# Redesigning a Minibinder Against Thioredoxin

Our target is thioredoxin from the thioautotrophic gill symbiont of Bathymodiolus thermophilus.

Target sequence: MAVLELNKSNFDDTIQKNDIVVLDFWAPWCGPCKQFAPTYDAVSEKISDVVFAKINTEDEQELGAQFQIRSIPTLMIFREQIAIFSQPGALSGADLEAVIKKAQELDMDKVREEIAKNQKDG

Starting binder, 63 residues: DNEDYFYTFIFPQKRRKAKYPGQKAGIIEAKNEKDAEKKKEKLVKEYEKEYGKPKKSFVIKIK

The predicted pose of the binder on its target:
């Protein structure tokens, strides 16, 4: 499956339309990012019910700032419009697959319930 | 014998552009919920140095 290129114009729509979206924040000058790309691509070919995307932080500085990206690569996973994973550094293919499986097993009703308690919106 | 727990931190923001909750989030392995809370609190201390004190944090058992 092709890795989707996200920018400020299609980011929100992509998050809204898809259950799980995996994000790779990268830049062309970043050696470790380029070394990780083949692993990321290989995992994207294995998992068809998850959207894999990448964000070029050189082109998308506002998105990087919005998510407080301080180093690259950084991986994020959104499920049902909630960031459920956000960590700097690359993962092995096996670890990335395992994290995605755990993202699929998370009880999102419970996650939303806990967030609602914290907000106290009357 | 370990369980996986989802953790999330929600930080206060002066400029409210946060459309997506869970600004720092991930998975930790723990023996039980009490152990997960303890590990989460360690992460809070690390994140406070860069991002300030979170408004709320919690853990949820996965599966």
């Amino acid at each position: 499956m092709a890795v989707l290129e996200l920018n400020k114009s299609n980011f929100d729509d992509t998050i809204q339309k898809n259950d799980i979206v995996v994000l790779d924040f990268w830049a062309p000058w970043c050696g470790p990012c380029k070394q990780f790309a083949p692993t990321y691509d290989a995992v994207s070919e294995k998992i068809s019910d998850v959207v894999f995307a990448k964000i070029n932080t050189e082109d998308e500085q506002e998105l990087g700032a919005q998510f407080q990206i301080r180093s690259i690569p950084t991986l994020m996973i959104f499920r049902e419009q909630i960031a459920i994973f956000s960590q700097p550094g690359a993962l092995s293919g096996a670890d990335l697959e395992a994290v995605i499986k755990k993202a699929q097993e998370l009880d999102m009703d419970k996650v939303r319930e806990e967030i609602a308690k914290n907000q106290k919106d009357g | 014998d370990n369980e996986d727990y989802f953790y999330t931190f929600i930080f206060p923001q002066k400029r409210r552009k946060a459309k997506y909750p869970g600004q720092k989030a991930g998975i930790i392995e723990a023996k039980n919920e009490k152990d997960a809370e303890k590990k989460k609190e360690k992460l809070v201390k690390e994140y406070e140095k860069e991002y300030g004190k979170p408004k709320k944090s919690f853990v949820i058992k996965i599966k």

Everything that follows, structures and outcomes alike, is computed: a structure prediction model's interface score decides each call, and no assay has been run.

## Variant 1: F58H

If F58H is made, the binder is predicted to bind the target far worse. F58 sits on the binder's third strand, where its ring lies against the target's E114 and I115. In the variant, H58 has no position the model is sure of, so that contact can't be counted on. My inference is that the more polar ring is a poor partner for I115. The working design stays as it was.

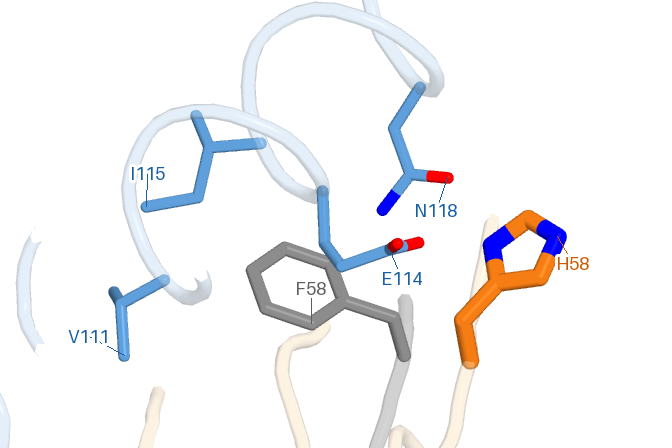
Close-up of F58H, with the old side chain in gray, the new one in orange and the target's V111, E114, I115 and N118 in blue. Dashes in these pictures mark polar contacts in a single prediction; the text goes by what most predictions agree on, which may be fewer bonds.

## Variant 2: A25S

The A25S variant of this binder is predicted to be no different from the working design in binding. A25 is on the binder's second strand, touching the target's I84 and pairing backbone to backbone with S86. S25 keeps both and adds a side-chain hydrogen bond to the backbone of A83. Elsewhere, the binder's Y20 loses its contact with I15, which may offset the gain. We keep A25.

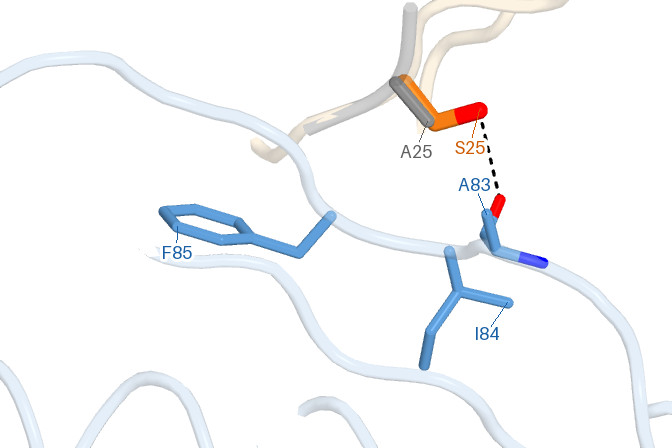
Close-up of A25S, with the target's A83, I84 and F85.

## Variant 3: E3N

Mutant: E3N; predicted classification: affinity-neutral. E3 is on the binder's first strand and has no lasting contact with the target. Neither does N3, so swapping a charged side chain for a neutral polar one changes little there. Two contacts do appear elsewhere: the binder's Y7 hydrogen-bonds to Q87, and its I27 reaches V99. They don't shift the call, and E3 stays.

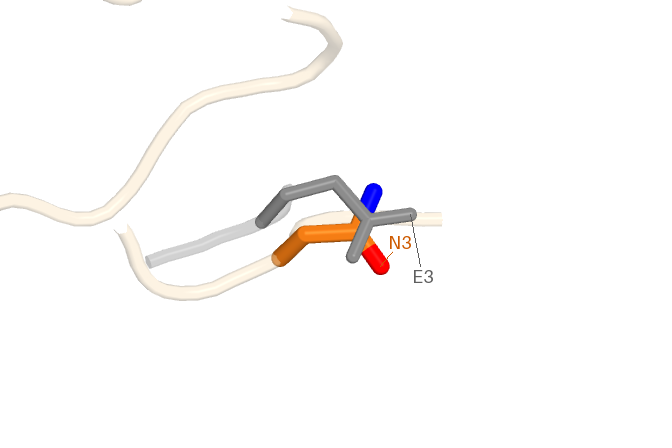
Close-up of E3N, where no target residue is close enough to be drawn.

## Variant 4: N32D

N32D is evaluated for its effect on binding to the target, and the predicted call is neutral. This is a loop position on the binder, and neither N32 nor D32 holds any lasting contact with the target. The mutation adds a negative charge, but with no target partner in reach it has little to act on. The hydrogen bond from the binder's Y7 to Q87 shows up again, again without a change in the call. N32 stays.

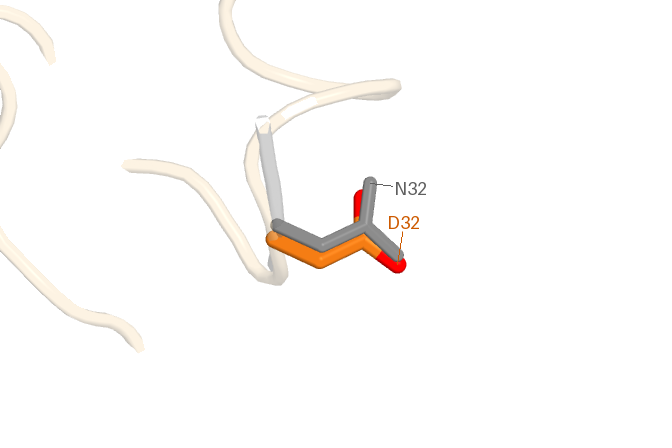
Close-up of N32D, where no target residue is close enough to be drawn.

## Variant 5: I62H

Relative to the working design, I62H is predicted to make the interaction with the target weaker. I62, in a loop near the binder's end, rests on the target's K102 and E105. H62 keeps E105, gives up K102 and picks up L106. The binder's K24 also gains a hydrogen bond to the backbone of Q68. So the number of contacts doesn't explain the loss; perhaps a polar ring simply buries less well here than a greasy side chain. I62 stays.

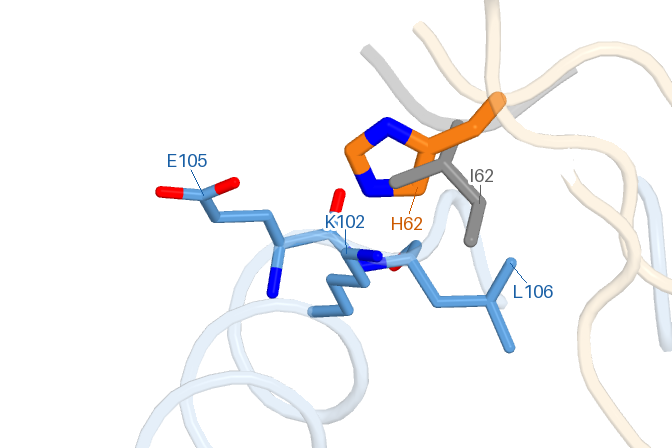
Close-up of I62H, with the target's K102, E105 and L106.

## Variant 6: F58K

If F58K is made, the binder is predicted to bind the target worse. We are back on the third strand, at the ring that covers E114 and I115. K58 could in principle pair its positive charge with E114, but the model shows only a faint touch there and nothing on I115. The binder's I62 also lets go of E105. The likely reason is that a flexible, charged chain doesn't replace the nonpolar surface of the ring. F58 stays.

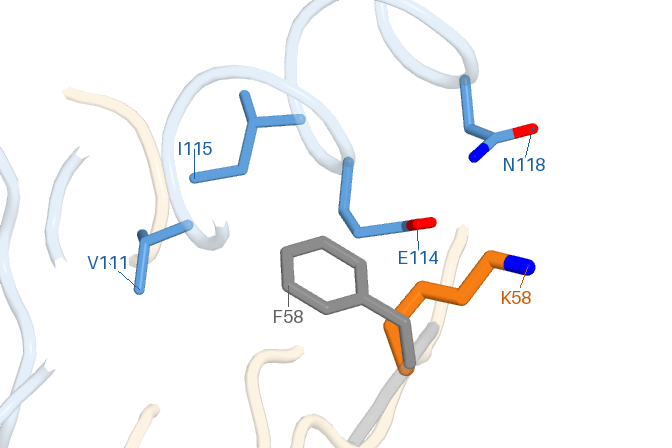
Close-up of F58K, with the target's V111, E114, I115 and N118.

## Variant 7: Y20N

The Y20N variant is predicted to be a weaker binder than the working design. Y20 sits in a binder loop, with its ring against the target's F11, I15, F67, F78 and Q81 and a hydrogen bond to D12. N20 only grazes this region and loses the bond to D12. The neighboring K19 loses its salt bridge with D12 too. A small polar side chain probably can't fill the space of an aromatic ring among phenylalanines. Y20 stays.

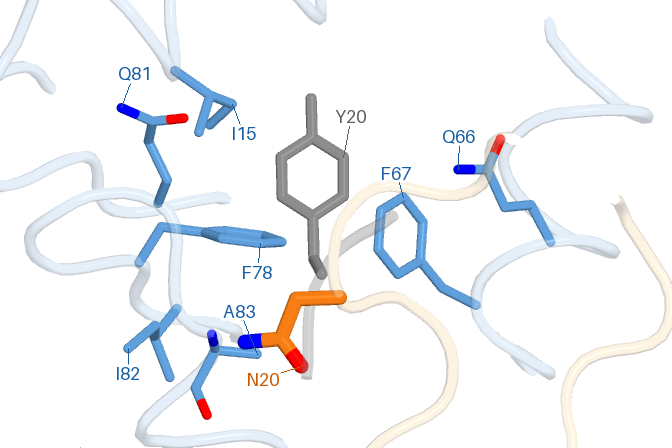
Close-up of Y20N, with the target's I15, Q66, F67, F78, Q81, I82 and A83.

## Variant 8: F58Y

Mutant: F58Y; predicted classification: affinity-reducing. This is the gentlest change so far at 58, since the ring stays and only a hydroxyl is added. Y58 still lies against the target's E114 but loses I115. Elsewhere, the binder's Y7 gains its hydrogen bond to Q87, while Y20 drops I15. An added polar group beside a nonpolar residue is a plausible cause. F58 stays.

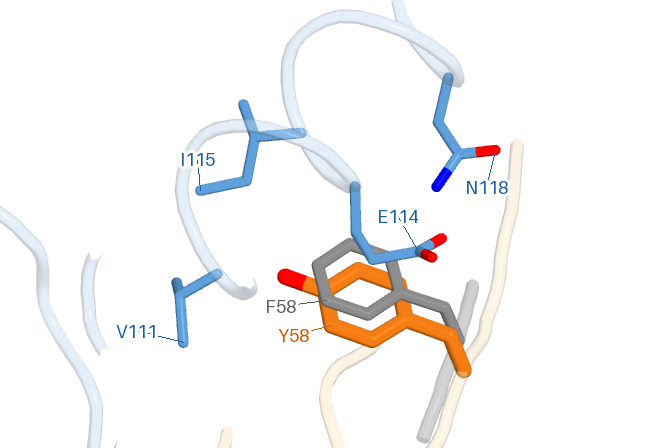
Close-up of F58Y, with the target's V111, E114, I115 and N118.

## Variant 9: I27E

I27E is evaluated for its effect on binding to the target, and the predicted call is unfavorable. I27, on the binder's second strand, rests on the target's K102. E27 forms a salt bridge with that same lysine, which sounds like an upgrade. But the surroundings shift: the binder's F6 leaves I84 and V111 for K102 and A103, I62 loses E105, and A25 gains F85. The new charge pair seems not to repay the disturbed nonpolar packing. I27 stays.

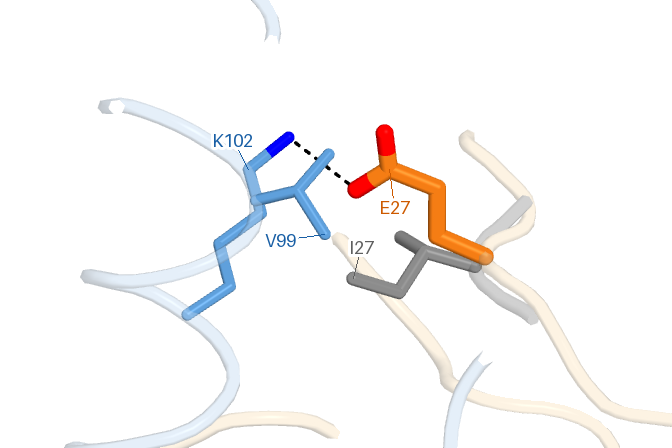
Close-up of I27E, with the target's V99 and K102.

## Variant 10: T8L

Relative to the working design, T8L is predicted to make the interaction with the target stronger. T8, on the binder's first strand, has no lasting contact with the target. L8 settles against I115, one nonpolar side chain on another, and that is the likely source of the gain. K56 of the binder also moves from N118 to I115, and Y7 and the backbone of A25 both hydrogen-bond to Q87. T8L is carried forward, so the working design now has L8.

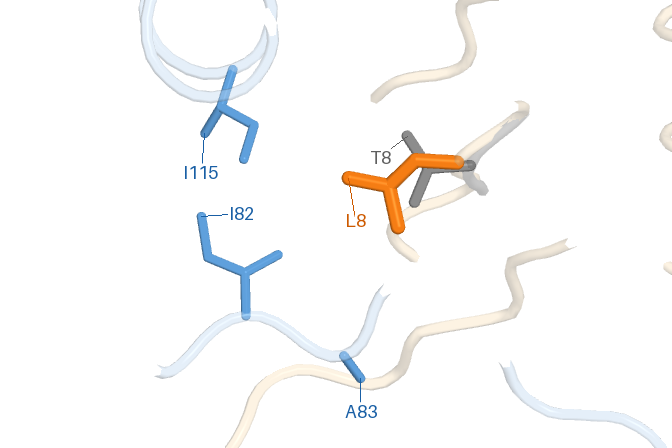
Close-up of T8L, with the target's I82, A83 and I115.

## Variant 11: F58Y

If F58Y is made in this new background, the binder is predicted to bind the target far worse. Y58 touches E114 and N118 but again misses I115. This time the neighbors suffer as well: the binder's I10 and K56 both leave I115, and K56 loses its hydrogen bond to the backbone of K117. I62 gains L106, which is little compensation. The hydroxyl again looks unwelcome near I115. F58 stays.

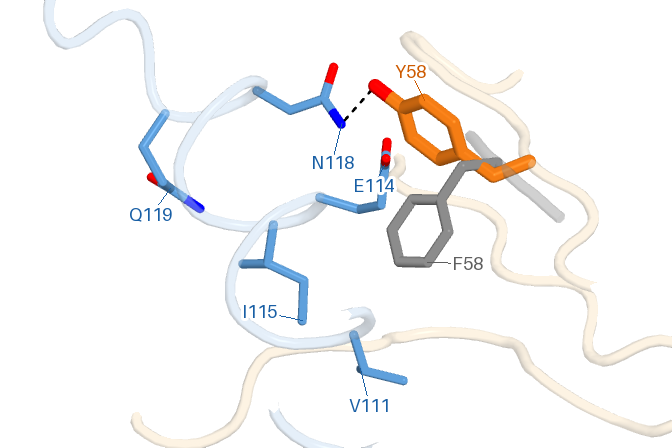
Close-up of F58Y in the L8 background, with the target's V111, E114, I115, N118 and Q119.

## Variant 12: Y20W

The Y20W variant is predicted to be no different from the working design in binding. Y20 currently touches the target's F11, F67 and F78 and hydrogen-bonds to D12. W20 keeps all of that, adds D12, I15, Q66 and Q81 to its contacts, and gains a backbone hydrogen bond to Q66. The binder's Q13, A18 and K19 also pick up Q66. Those extra contacts bring no predicted gain, and they don't tell us why. Still, a large aromatic ring is clearly tolerated. Y20 stays.

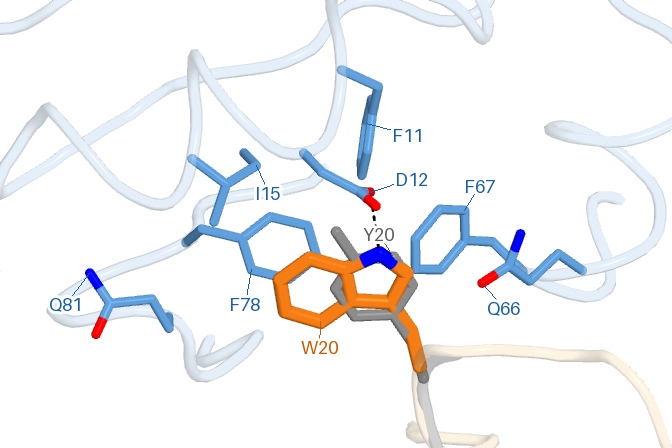
Close-up of Y20W, with the target's F11, D12, I15, Q66, F67, F78 and Q81.

## Variant 13: F58N

Mutant: F58N; predicted classification: strongly affinity-reducing. N58 trades the ring's contacts with the target's E114 and I115 for one hydrogen bond to N118. The binder's I10 follows, leaving I115 for N118, and E50 loses its salt bridge with R70. One polar bond apparently can't pay for the lost nonpolar contact. F58 stays.

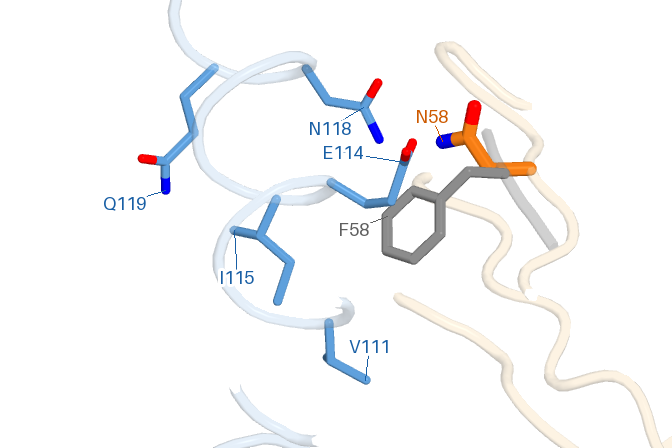
Close-up of F58N, with the target's V111, E114, I115, N118 and Q119.

## Variant 14: Y20L

Y20L is evaluated for its effect on binding to the target, and the predicted call is unfavorable. L20 is nonpolar, and it still rests on the target's F67 and F78. What it loses is F11 and the hydrogen bond to D12, which leucine's side chain cannot make. The backbone of A25 also loses its bond to Q87. Grease alone seems not to be enough at this position. Y20 stays.

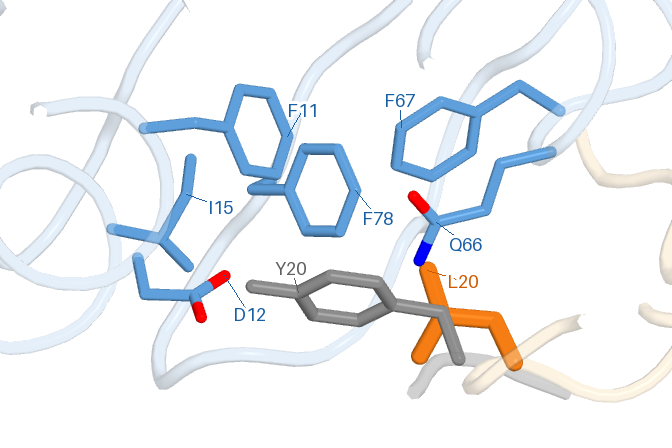
Close-up of Y20L, with the target's F11, D12, I15, Q66, F67 and F78.

## Variant 15: I60T

Relative to the working design, I60T is predicted to make the interaction with the target weaker. I60 is on the binder's third strand, against the target's K110, V111 and E114. T60 only brushes K110 and V111 and loses E114. Threonine is smaller and more polar than isoleucine, so it probably covers this surface less well. The backbone bond from A25 to Q87 goes too. I60 stays.

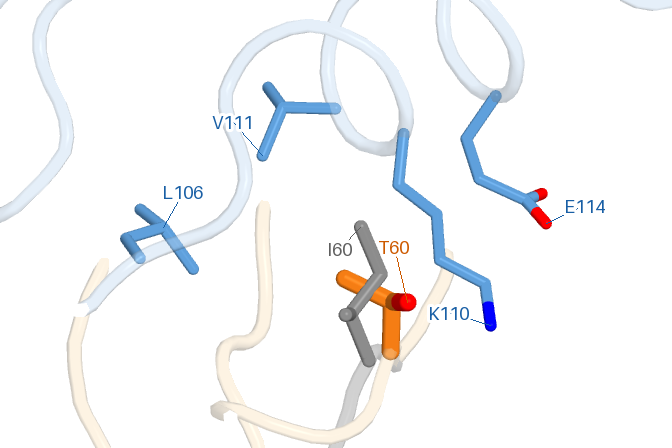
Close-up of I60T, with the target's L106, K110, V111 and E114.

## Variant 16: G22F

If G22F is made, the binder is predicted to bind the target better. G22, in a binder loop, has no side chain to offer and no lasting contact. F22 lies against the target's Q68, and the binder's R15 and Y20 both pick up Q66. There are losses: Y7 and the backbone of A25 let go of Q87, and Y51 leaves Q68. On balance, the added ring surface is the likely benefit. G22F is carried forward, joining L8 in the working design.

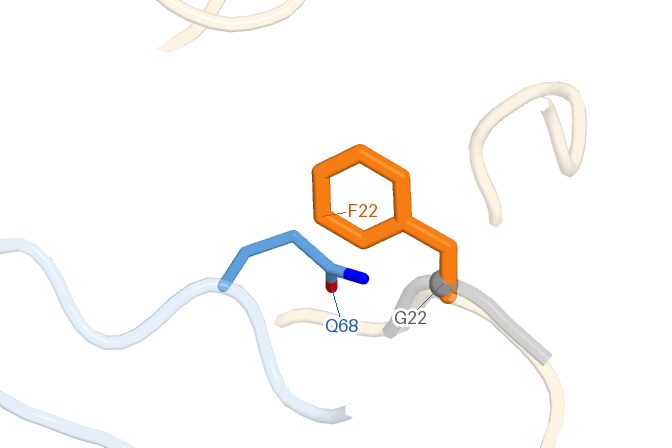
Close-up of G22F, with the target's Q68.

## Variant 17: F58I

The F58I variant is predicted to be a far weaker binder than the working design. This one is a puzzle. I58 is nonpolar, keeps the target's E114 and I115, and even adds N118. Away from the site, the binder's R15 loses its salt bridge with E62 and its contacts with A65 and Q66, while K19 gains D12. The contacts at 58 don't explain so large a drop; perhaps the flat aromatic ring itself matters. F58 stays.

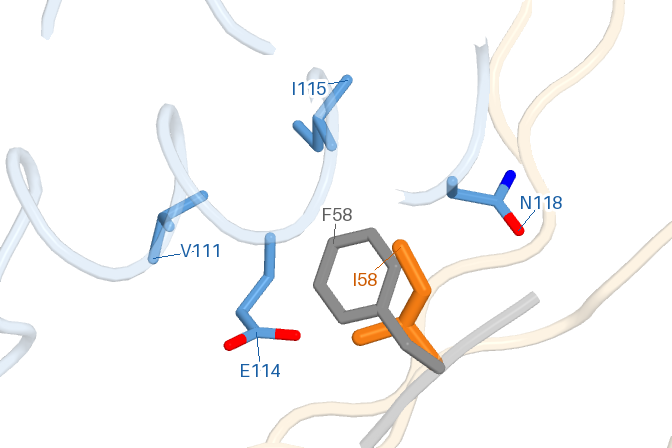
Close-up of F58I, with the target's V111, E114, I115 and N118.

## Variant 18: A25T

Mutant: A25T; predicted classification: affinity-neutral. T25 keeps the target's I84 and the backbone pairing with S86, then adds contacts with F85 and S86 and a side-chain hydrogen bond to the backbone of I84. A second backbone bond moves from S86 to Q87. Y7 regains Q87, and I27 swaps V99 for F85. As with serine, a small hydroxyl side chain fits without a predicted benefit. A25 stays.

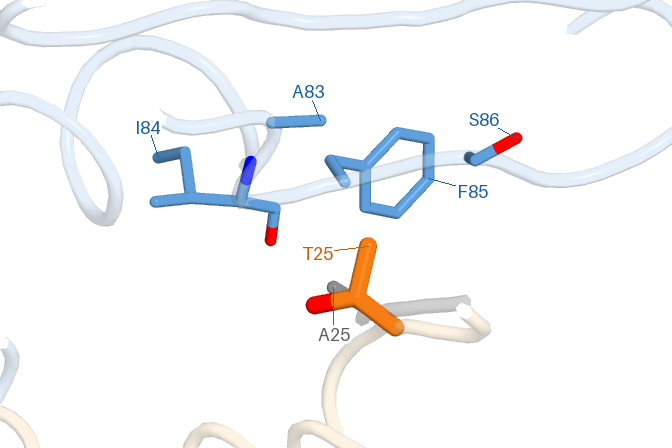
Close-up of A25T, with the target's A83, I84, F85 and S86.

## Variant 19: Q13N

Q13N is evaluated for its effect on binding to the target, and the predicted call is neutral. Q13, in a binder loop, just grazes the target's Q68, and the shorter N13 has no lasting contact at all. With so little there to begin with, little is lost. Y7 gains Q87 and K56 gains Q119, again without moving the call. Q13 stays.

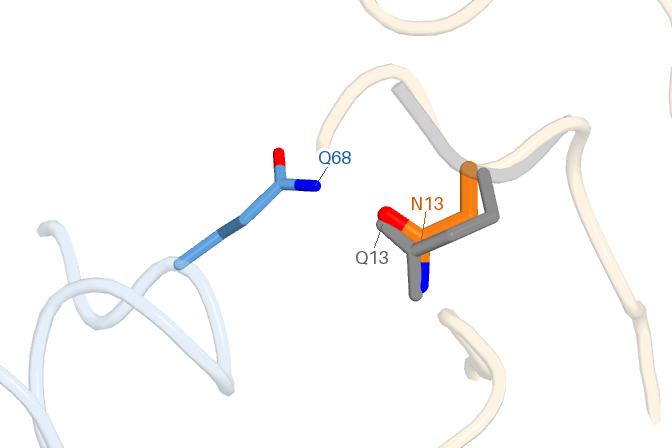
Close-up of Q13N, with the target's Q68.

## The best design

The overall best is the starting binder with T8L and G22F, and it is predicted to be far better than the start.

Final binder sequence: DNEDYFYLFIFPQKRRKAKYPFQKAGIIEAKNEKDAEKKKEKLVKEYEKEYGKPKKSFVIKIK

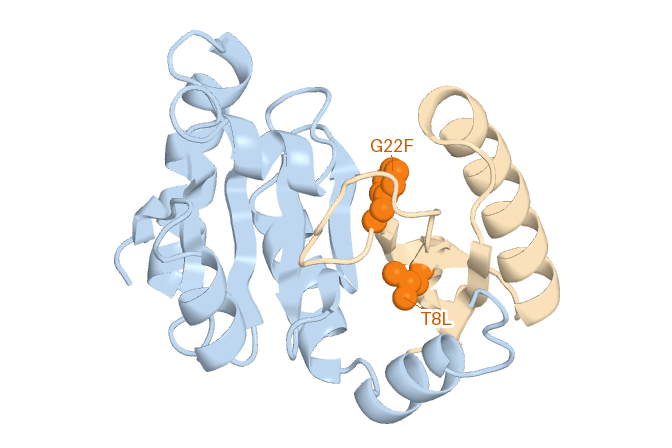
The whole final complex, with the target in pale blue, the binder in pale orange and the side chains that differ from the start as orange spheres.

## What this target wants from a binder

The predictions favor a nonpolar patch over the target's I115, with F58 at its heart. Histidine, lysine, asparagine, tyrosine and isoleucine are all predicted to be worse there, so keep phenylalanine, even though the isoleucine result isn't explained by contacts. L8 adds to the same patch.

Beside it, I60 covers K110, V111 and E114, and I62 sits by K102. The polar replacements tried, threonine at 60 and histidine at 62, are both predicted to weaken binding. At 27, isoleucine is favored over glutamate, despite the salt bridge glutamate makes with K102.

At the other end, position 20 calls for a large aromatic ring that can also hydrogen-bond to D12. Tyrosine and tryptophan score alike; leucine and asparagine fall short. Nearby, F22 gives a bare loop something to place against Q68, though G22F was tried only with L8 already present.

Position 25 accepts alanine, serine or threonine, and the single changes tried at 3, 13 and 32 make no predicted difference. The thing to avoid is trading nonpolar cover for a lone polar contact. And extra contacts, as Y20W shows, are no guarantee of a better prediction.